Minibinder edits against a Virgibacillus glyoxalase family protein

A tyrosine on a beta strand marked the site on the target, a Glyoxalase/Bleomycin resistance protein/Dioxygenase superfamily protein from Virgibacillus. All structures and effects on binding described here were computed, and none was measured in a laboratory.

Target sequence: MAFYYEKLDHVQLTAPKDEEQTAKAIYVHVLGFKEMNKPENLQKNGGIWLQSGDVHIHICVEEPFVPARKAHPAIYVKHLDELKQYLQDHDVAYLEDERWPNYKRFYVSDPFGNRLEFLEKS

Starting minibinder, 80 residues: DEERWREFAELITEVMRESAEEFAKEYGVPPPELKARLSLKNGKYRVAVTVKNTDDDDDLVEKELRLVTALAERINRLLQ

Modelled complex:
């Protein structure tokens, strides 16, 4: 083939209008993502772009806002047990899922109801 | 101080048990495995709530995540 898929560049999630500070509280100040500058022509649309290493999350404004029930990103994490302890220390609720053999994984809900999956191969 | 910790631990245990039973009744499933961790930080009692899912039903995962998230918020309001 004359082309190939290289990587997942980013995941887009949604949030209600005017909730950028709410997003920063969990994604930046707890989860440790960095806020990235949006291109100038896109700044009027609101939302926030987030990055940690090669993990890119774009949160865009959606009105009316309804979180997806099951659709979600899954983020591979080195030292997942450390992240789990860290979330406990920050009083973040999570769901541990043991359904996938040879993987540790758990889910967190952001303030908007977006599901995030964190996993590591056992 | 020790008495207050014990009172909150008992409250948390009962609220967790009731919530697990209500969830089980509503969705026709065994009560979810809820765990709570009580802490005292800067003079305030806080709770972290987790759930462990062992059921293969993927629709249940969404409901359990919503449960544990809402339950943590509810209990932390009660500890005010």
């Amino acid at each position: 083939m004359a082309f190939y898929y290289e990587k997942l560049d980013h995941v887009q999630l949604t949030a209600p209008k005017d909730e950028e500070q709410t997003a920063k509280a969990i994604y930046v100040h707890v989860l440790g993502f960095k806020e990235m500058n949006k291109p100038e022509n896109l700044q009027k649309n609101g939302g926030i772009w987030l990055q940690s290493g090669d993990v890119h999350i774009h949160i865009c404004v959606e009105e009316p806002f309804v979180p997806a029930r099951k659709a979600h990103p899954a983020i591979y994490v080195k030292h997942l047990d450390e992240l789990k302890q860290y979330l406990q220390d920050h009083d973040v609720a999570y769901l541990e899922d043991e359904r996938w053999p040879n993987y540790k994984r758990f889910y967190v809900s952001d303030p908007f109801g977006n599901r995030l999956e964190f996993l590591e191969k056992s | 101080d020790e008495e207050r910790w014990r009172e909150f631990a008992e409250l948390i245990t009962e609220v967790m048990r009731e919530s697990a039973e209500e969830f089980a009744k509503e969705y026709g499933v065994p009560p979810p495995e809820l765990k709570a961790r009580l802490s005292l930080k800067n003079g305030k009692y806080r709770v972290a709530v987790t759930v462990k899912n062992t059921d293969d039903d993927d629709d249940l995962v969404e409901k359990e995540l919503r449960l544990v998230t809402a339950l943590a918020e509810r209990i932390n309001r009660l500890l005010q």

That tyrosine was Y94. The binder's second strand ran beside it, with V51 making backbone hydrogen bonds to target Y94 and E96. On the binder's second helix, V61 touched target L95 and Y107, V68 touched A93, and L65 lay among L95, Y107, V108, S109 and R115. Binder R37, R46, K52, D58 and D59 formed salt bridges with target D89, D91, E98, R99 and K70, respectively. Each step edited the best binder so far, called the reference, and was compared with it.

Step 1. Within the binder, V51Y decreased the predicted affinity for the target. The tyrosine, on the second strand, kept the valine's contact with target L95 and its backbone bond to E96, but lost the one to Y94. Binder N53 also lost its backbone bond to target E98, while K52 gained contact with E96. The larger ring probably disturbed the strand pairing, and the edit was dropped.

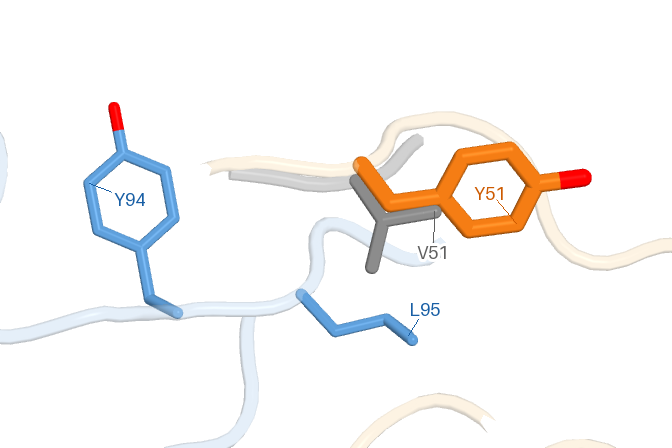
V51Y beside target Y94 and L95, with the old side chain in gray, the new one in orange and target residues in blue. The close-ups each come from a single predicted structure, whose polar contacts are dashed; the description keeps to bonds found in a majority of the models.

Step 2. The V47S/D58R/T69H variant was predicted to be a far worse binder than the reference, and could not be placed reliably on the target. Binder V47 had only grazed target D91, and T69 had grazed A93 and S109, whereas D58 had formed a salt bridge with R99. Reversing that charge beside a basic patch was a plausible cause, though it was not tested alone.

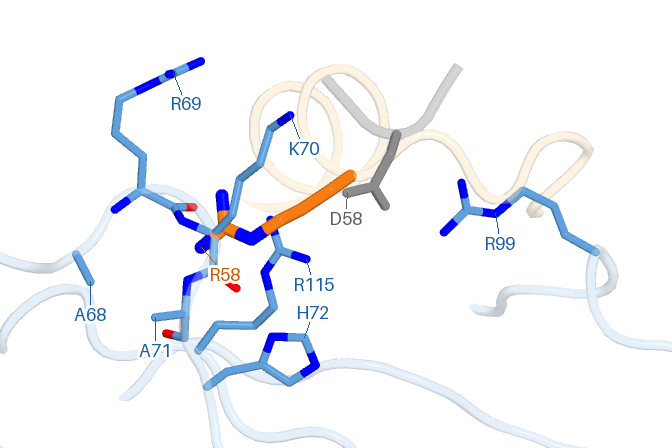
D58R, laid onto the earlier design's pose, near target R69, K70, R99 and R115.

Step 3. With R74E present, the binder's modelled hold on the target stayed about the same. Neither arginine nor glutamate at this position on the second helix made a lasting target contact, which probably explained why the charge reversal was tolerated. The starting design remained the reference.

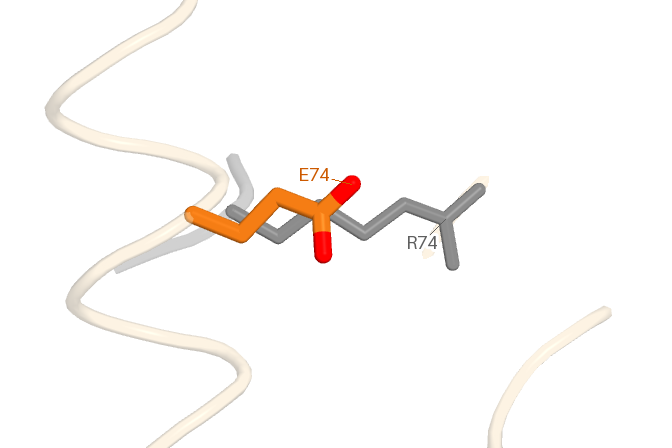
R74E, with no target residue close enough to be drawn.

Step 4. The L65D edit greatly decreased the binder's predicted affinity. Leucine had rested against target L95, Y107, V108, S109 and R115, and with aspartate no dependable binding arrangement emerged. Burying a short, charged side chain on this largely nonpolar patch would cost both hydration and packing, which probably outweighed any attraction to R115.

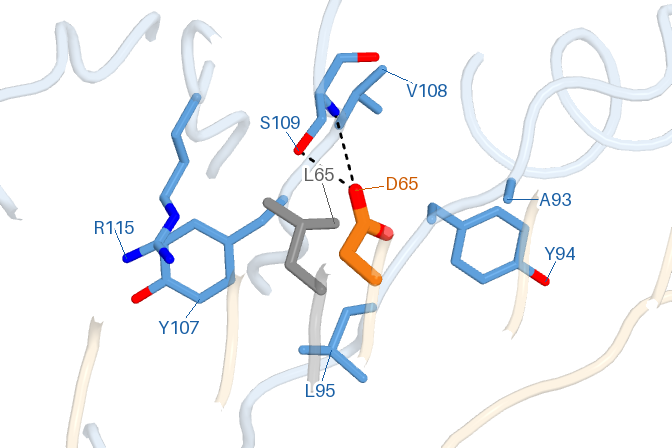
L65D among target L95, Y107, V108, S109 and R115.

Step 5. The R37F/E62K/L65M variant was computed to bind far worse than the reference, and its position on the target was uncertain. The edits removed the arginine that paired with target D89, put a positive charge where E62 had touched target R69, and replaced the leucine with a more flexible methionine. Any of these could have contributed.

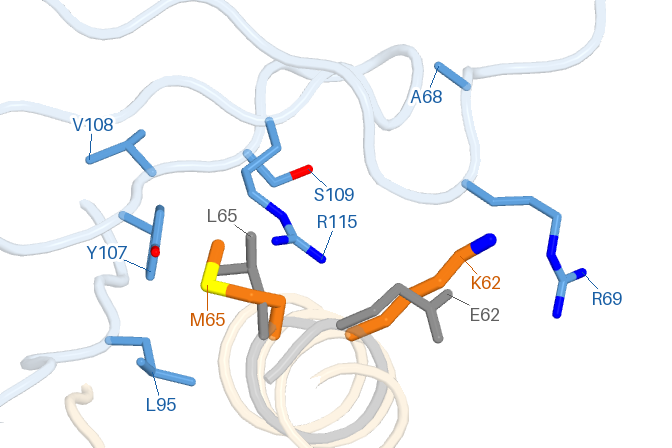
L65M and E62K with target R69, L95, Y107, S109 and R115.

Step 6. With T50S in place, the binder's predicted hold tightened. Threonine and serine on the second strand both lay against target Y94, so the contacts did not explain why losing a methyl group helped. The variant became the reference.

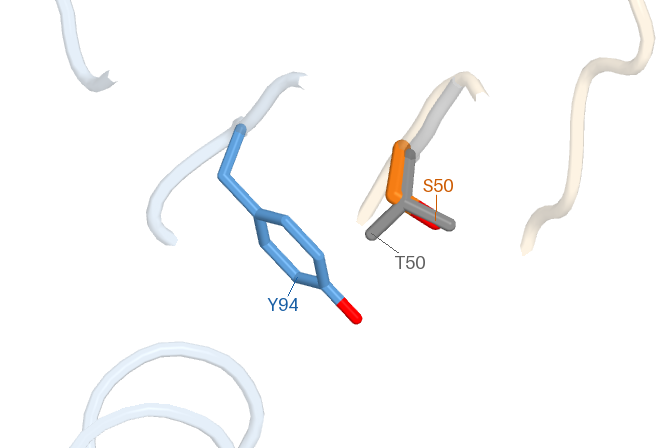
T50S next to target Y94.

Step 7. Together, N53W/L65I/V68R sharply decreased the predicted affinity and left no trustworthy model of the complex. In the reference, loop residue N53 touched target L95 and hydrogen bonded to D97 and the backbone of E96, L65 sat by Y107, and V68 met A93. A bulky tryptophan, a differently branched isoleucine or a long, charged arginine might each have fitted poorly, but their effects could not be separated.

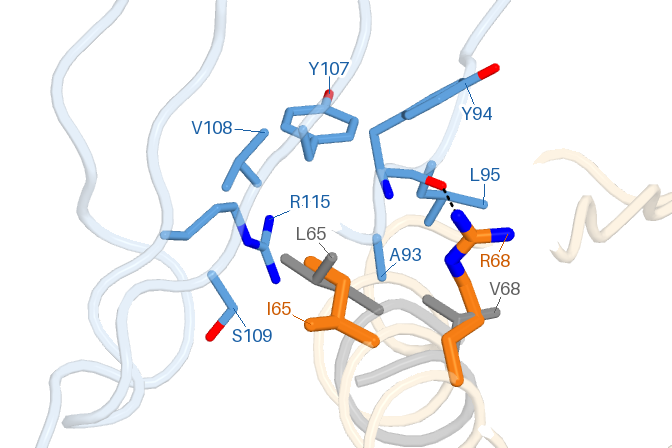
L65I and V68R facing target A93, L95, Y107 and S109.

Step 8. The L65V variant was a far worse binder than the reference in the prediction. Valine still reached target L95, Y107 and S109, but lost the leucine's contacts with V108 and R115. This single edit suggested that being hydrophobic was not enough here, and that the side chain also needed leucine's reach.

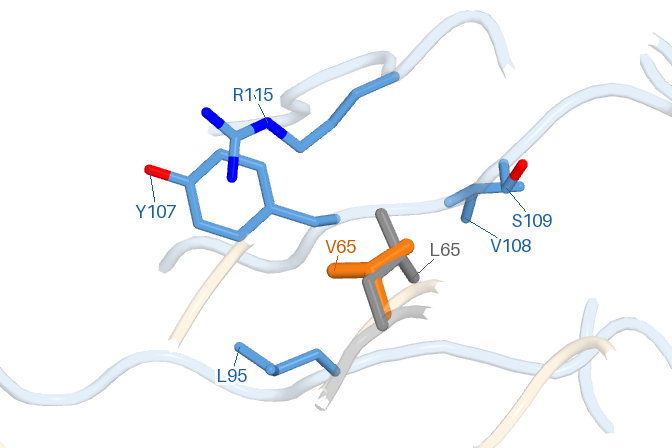
L65V with target L95, Y107, V108, S109 and R115.

Step 9. Once V49L was present, the modelled grip on the target tightened. Both residues made the same backbone hydrogen bond from the second strand to target Y94, so the interface offered no clear reason. Leucine may have packed better within the binder itself. The edit was carried forward with T50S.

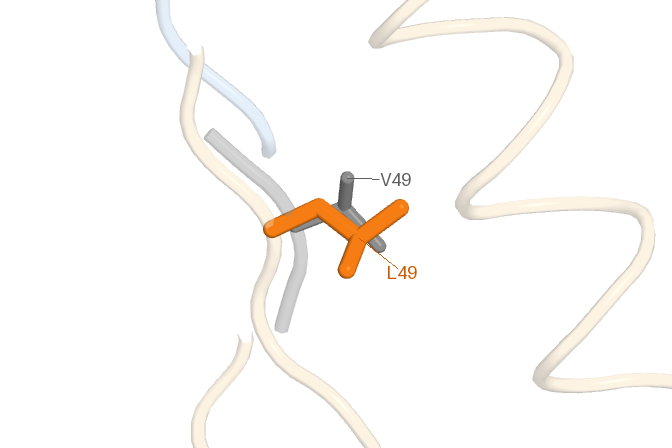
V49L, with no target residue near enough to appear.

Step 10. The K41Y edit lowered the binder's computed affinity. In the reference, this lysine on the first strand only brushed target D89, and tyrosine made no consistent contact at all. Losing a positive charge near the acidic D89 may have removed a loose attraction. Lysine was retained.

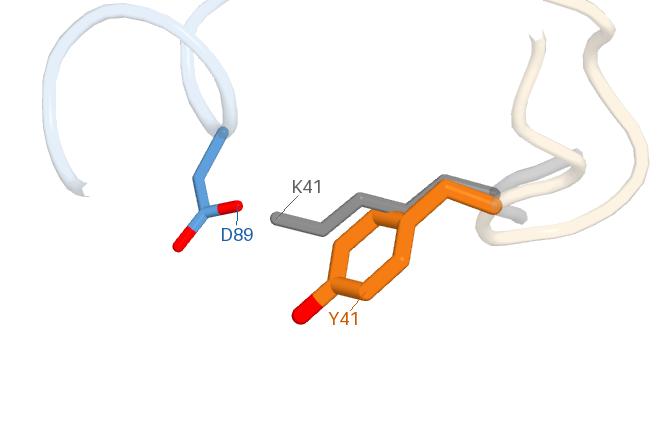
K41Y near target D89.

Step 11. The K41Q/S50Q/D56A variant was predicted to bind far worse than the reference. Binder Q41 lost the faint contact with target D89, Q50 stayed against Y94 and added a hydrogen bond to it, and loop residue A56 kept the backbone hydrogen bond to R99. These modest changes did not account for so large a loss, and the extra hydrogen bond did not prevent it.

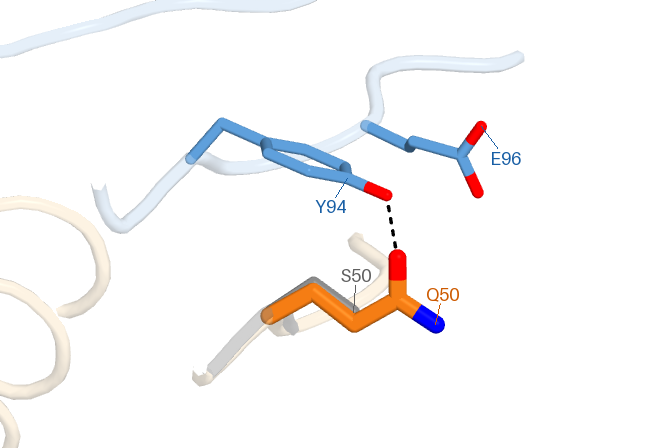
S50Q beside target Y94 and E96.

Step 12. With A48R present, the predicted hold loosened greatly. Alanine on the second strand had nestled against target Q88, and arginine touched both Q88 and D91. Binder R37, however, lost its contact with Q88 and its salt bridge to D89. The long new side chain may have crowded or repelled the existing arginine.

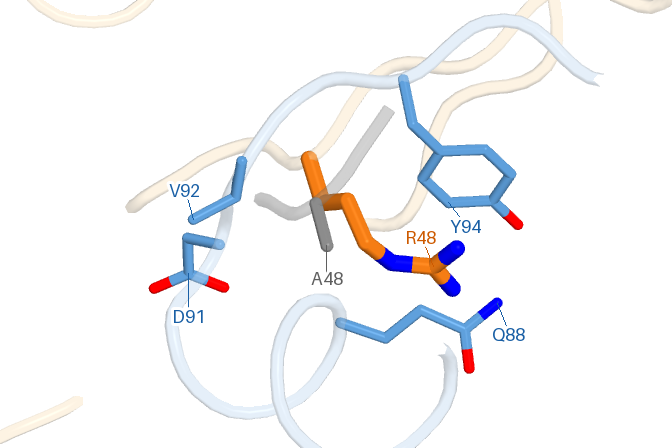
A48R with target Q88, D91, V92 and Y94.

Step 13. The L49F/E64Q/T69N edits decreased the expected affinity. Binder F49 kept the backbone bond to target Y94, Q64 pressed more closely on L95 than glutamate had, and N69 hydrogen bonded to S109 where threonine had simply rested against it. Binder R37 and A48 both lost touch with target Q88, and A48 met D91 instead. This suggested a shift of the binder's strands, which could not be assigned to any one edit.

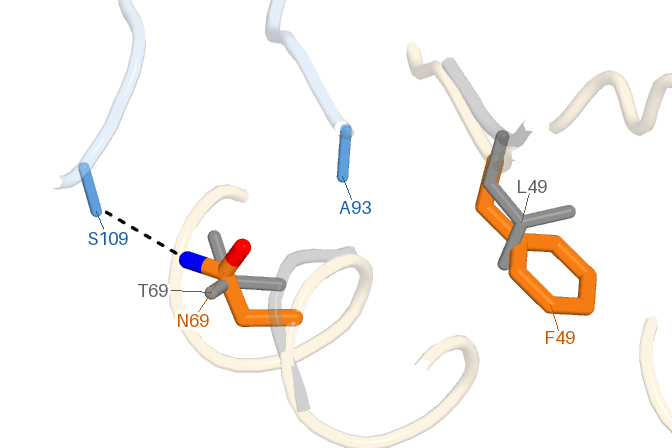
L49F and T69N with target A93 and S109.

Step 14. The E64T variant was modelled as about as good a binder as the reference. On the second helix, threonine settled against target L95, which glutamate had scarcely reached. The closer contact brought no evident benefit, and the reference still carried only V49L/T50S.

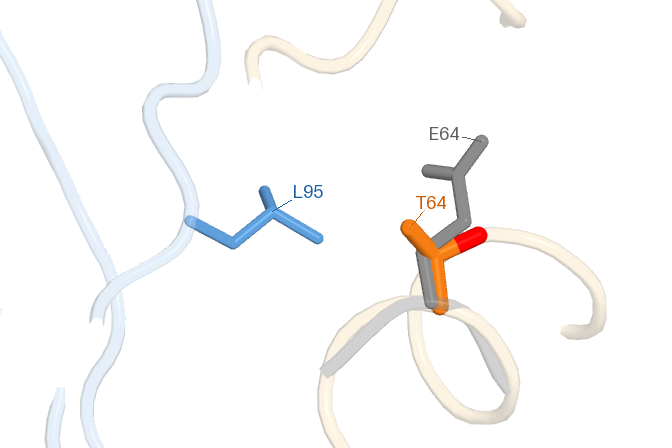
E64T beside target L95.

Step 15. With D1G/E33P/V47A in place, the computed hold tightened. Binder loop positions 1 and 33 had no stable target contact before or after, and position 47 still just skimmed target D91. Elsewhere, binder K52 gained contact with target E96, while N53 gained contact with R99 and a hydrogen bond to the backbone of E98. The benefit may have been indirect, perhaps through a change in the binder's shape, but no edit was isolated. All three were kept.

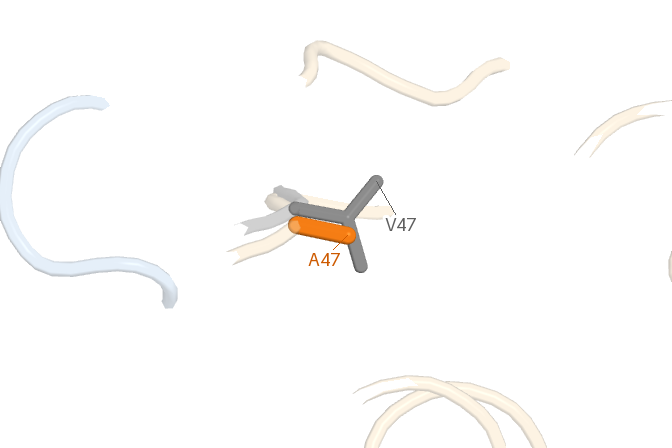
V47A, with no target residue within drawing range.

Step 16. The R37Y/A48N/V68I edits greatly reduced the predicted affinity. Binder Y37 lost the arginine's contact with target Q88 and its salt bridge to D89. N48 kept Q88 and added D91 and a hydrogen bond to the backbone of V92, while I68 extended from A93 to Y94 and L95. Binder V61 lost contact with target R99. The missing charge pair, or crowding by the larger side chains, may have outweighed the additions.

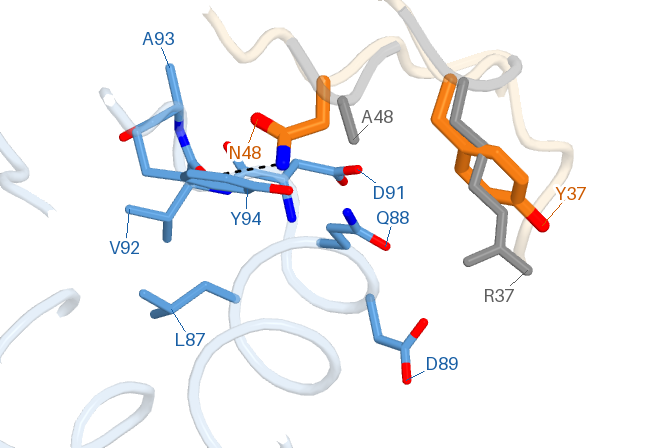
A48N and R37Y near target Q88, D89, D91 and V92.

Step 17. The N53F variant was predicted to be a better binder than the reference. Phenylalanine kept the backbone bond to target E96 and the contact with R99, gave up the hydrogen bond to E98, and added packing against L95. Binder D58 gained a salt bridge with target K70, V61 met R115 and L65 met S109, while K52 lost E96 and D56 lost R99. The ring probably suited the nonpolar surface of L95 and the hydrocarbon stem of R99. The edit joined the reference.

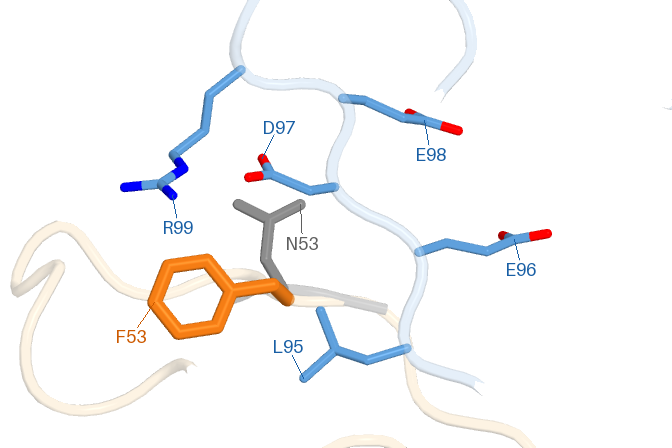
N53F alongside target L95, E96, D97, E98 and R99.

Step 18. With L65F present, the modelled hold loosened greatly. Phenylalanine touched the same target residues as leucine, but binder V68 lost target A93, and V61 exchanged R115 for L95. Binder K52 regained contact with target E96, and F53 added a backbone bond to E98. The ring may have been too large for the patch and displaced the helix. Leucine stayed.

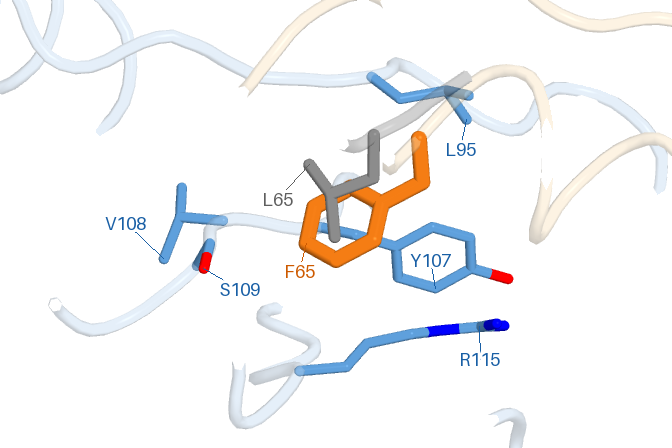
L65F against target L95, Y107, V108, S109 and R115.

The best design overall came from step 17 and carried D1G/E33P/V47A/V49L/T50S/N53F. It was predicted to bind far better than the starting design, and its interface was modelled with confidence.

Final sequence: GEERWREFAELITEVMRESAEEFAKEYGVPPPPLKARLSLKNGKYRAALSVKFTDDDDDLVEKELRLVTALAERINRLLQ

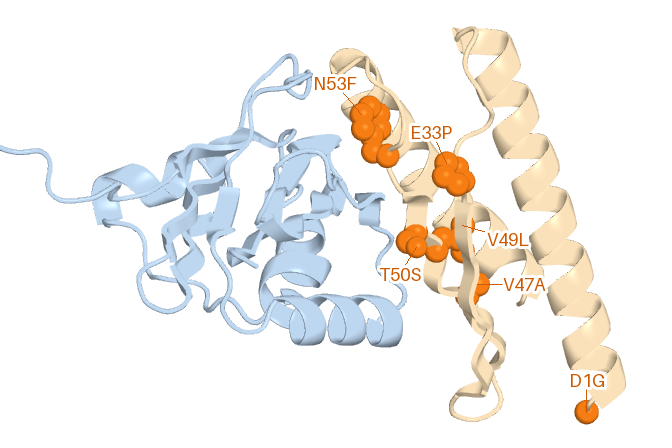
The whole final complex, with the target in pale blue, the binder in pale orange and the side chains that differ from the start as orange spheres.

For this target, the predictions favored a binder strand paired through the backbone of positions 49 and 51 with target Y94 and E96. Along that strand they preferred alanine to arginine at 48, leucine to valine at 49, serine to threonine at 50 and valine to tyrosine at 51. Just beyond it, they favored phenylalanine at 53, against target L95 and R99. On the helix, they favored leucine at 65 for the patch formed by target L95, Y107, V108, S109 and R115, flanked in the best design by valines at 61 and 68.

Around this core, the favored design matched the target's charges: binder K41, R46 and K52 faced acidic D89, D91 and E98, while binder D58, D59 and E62 faced basic R99, K70 and R69. Variants that replaced R37 or reversed the charge at 58 or 62 fared badly, though always alongside other edits. The predictions argued most clearly against a charged, shorter or aromatic residue at 65, against bulky side chains at 48 and 51, and against assuming that an added contact meant tighter binding.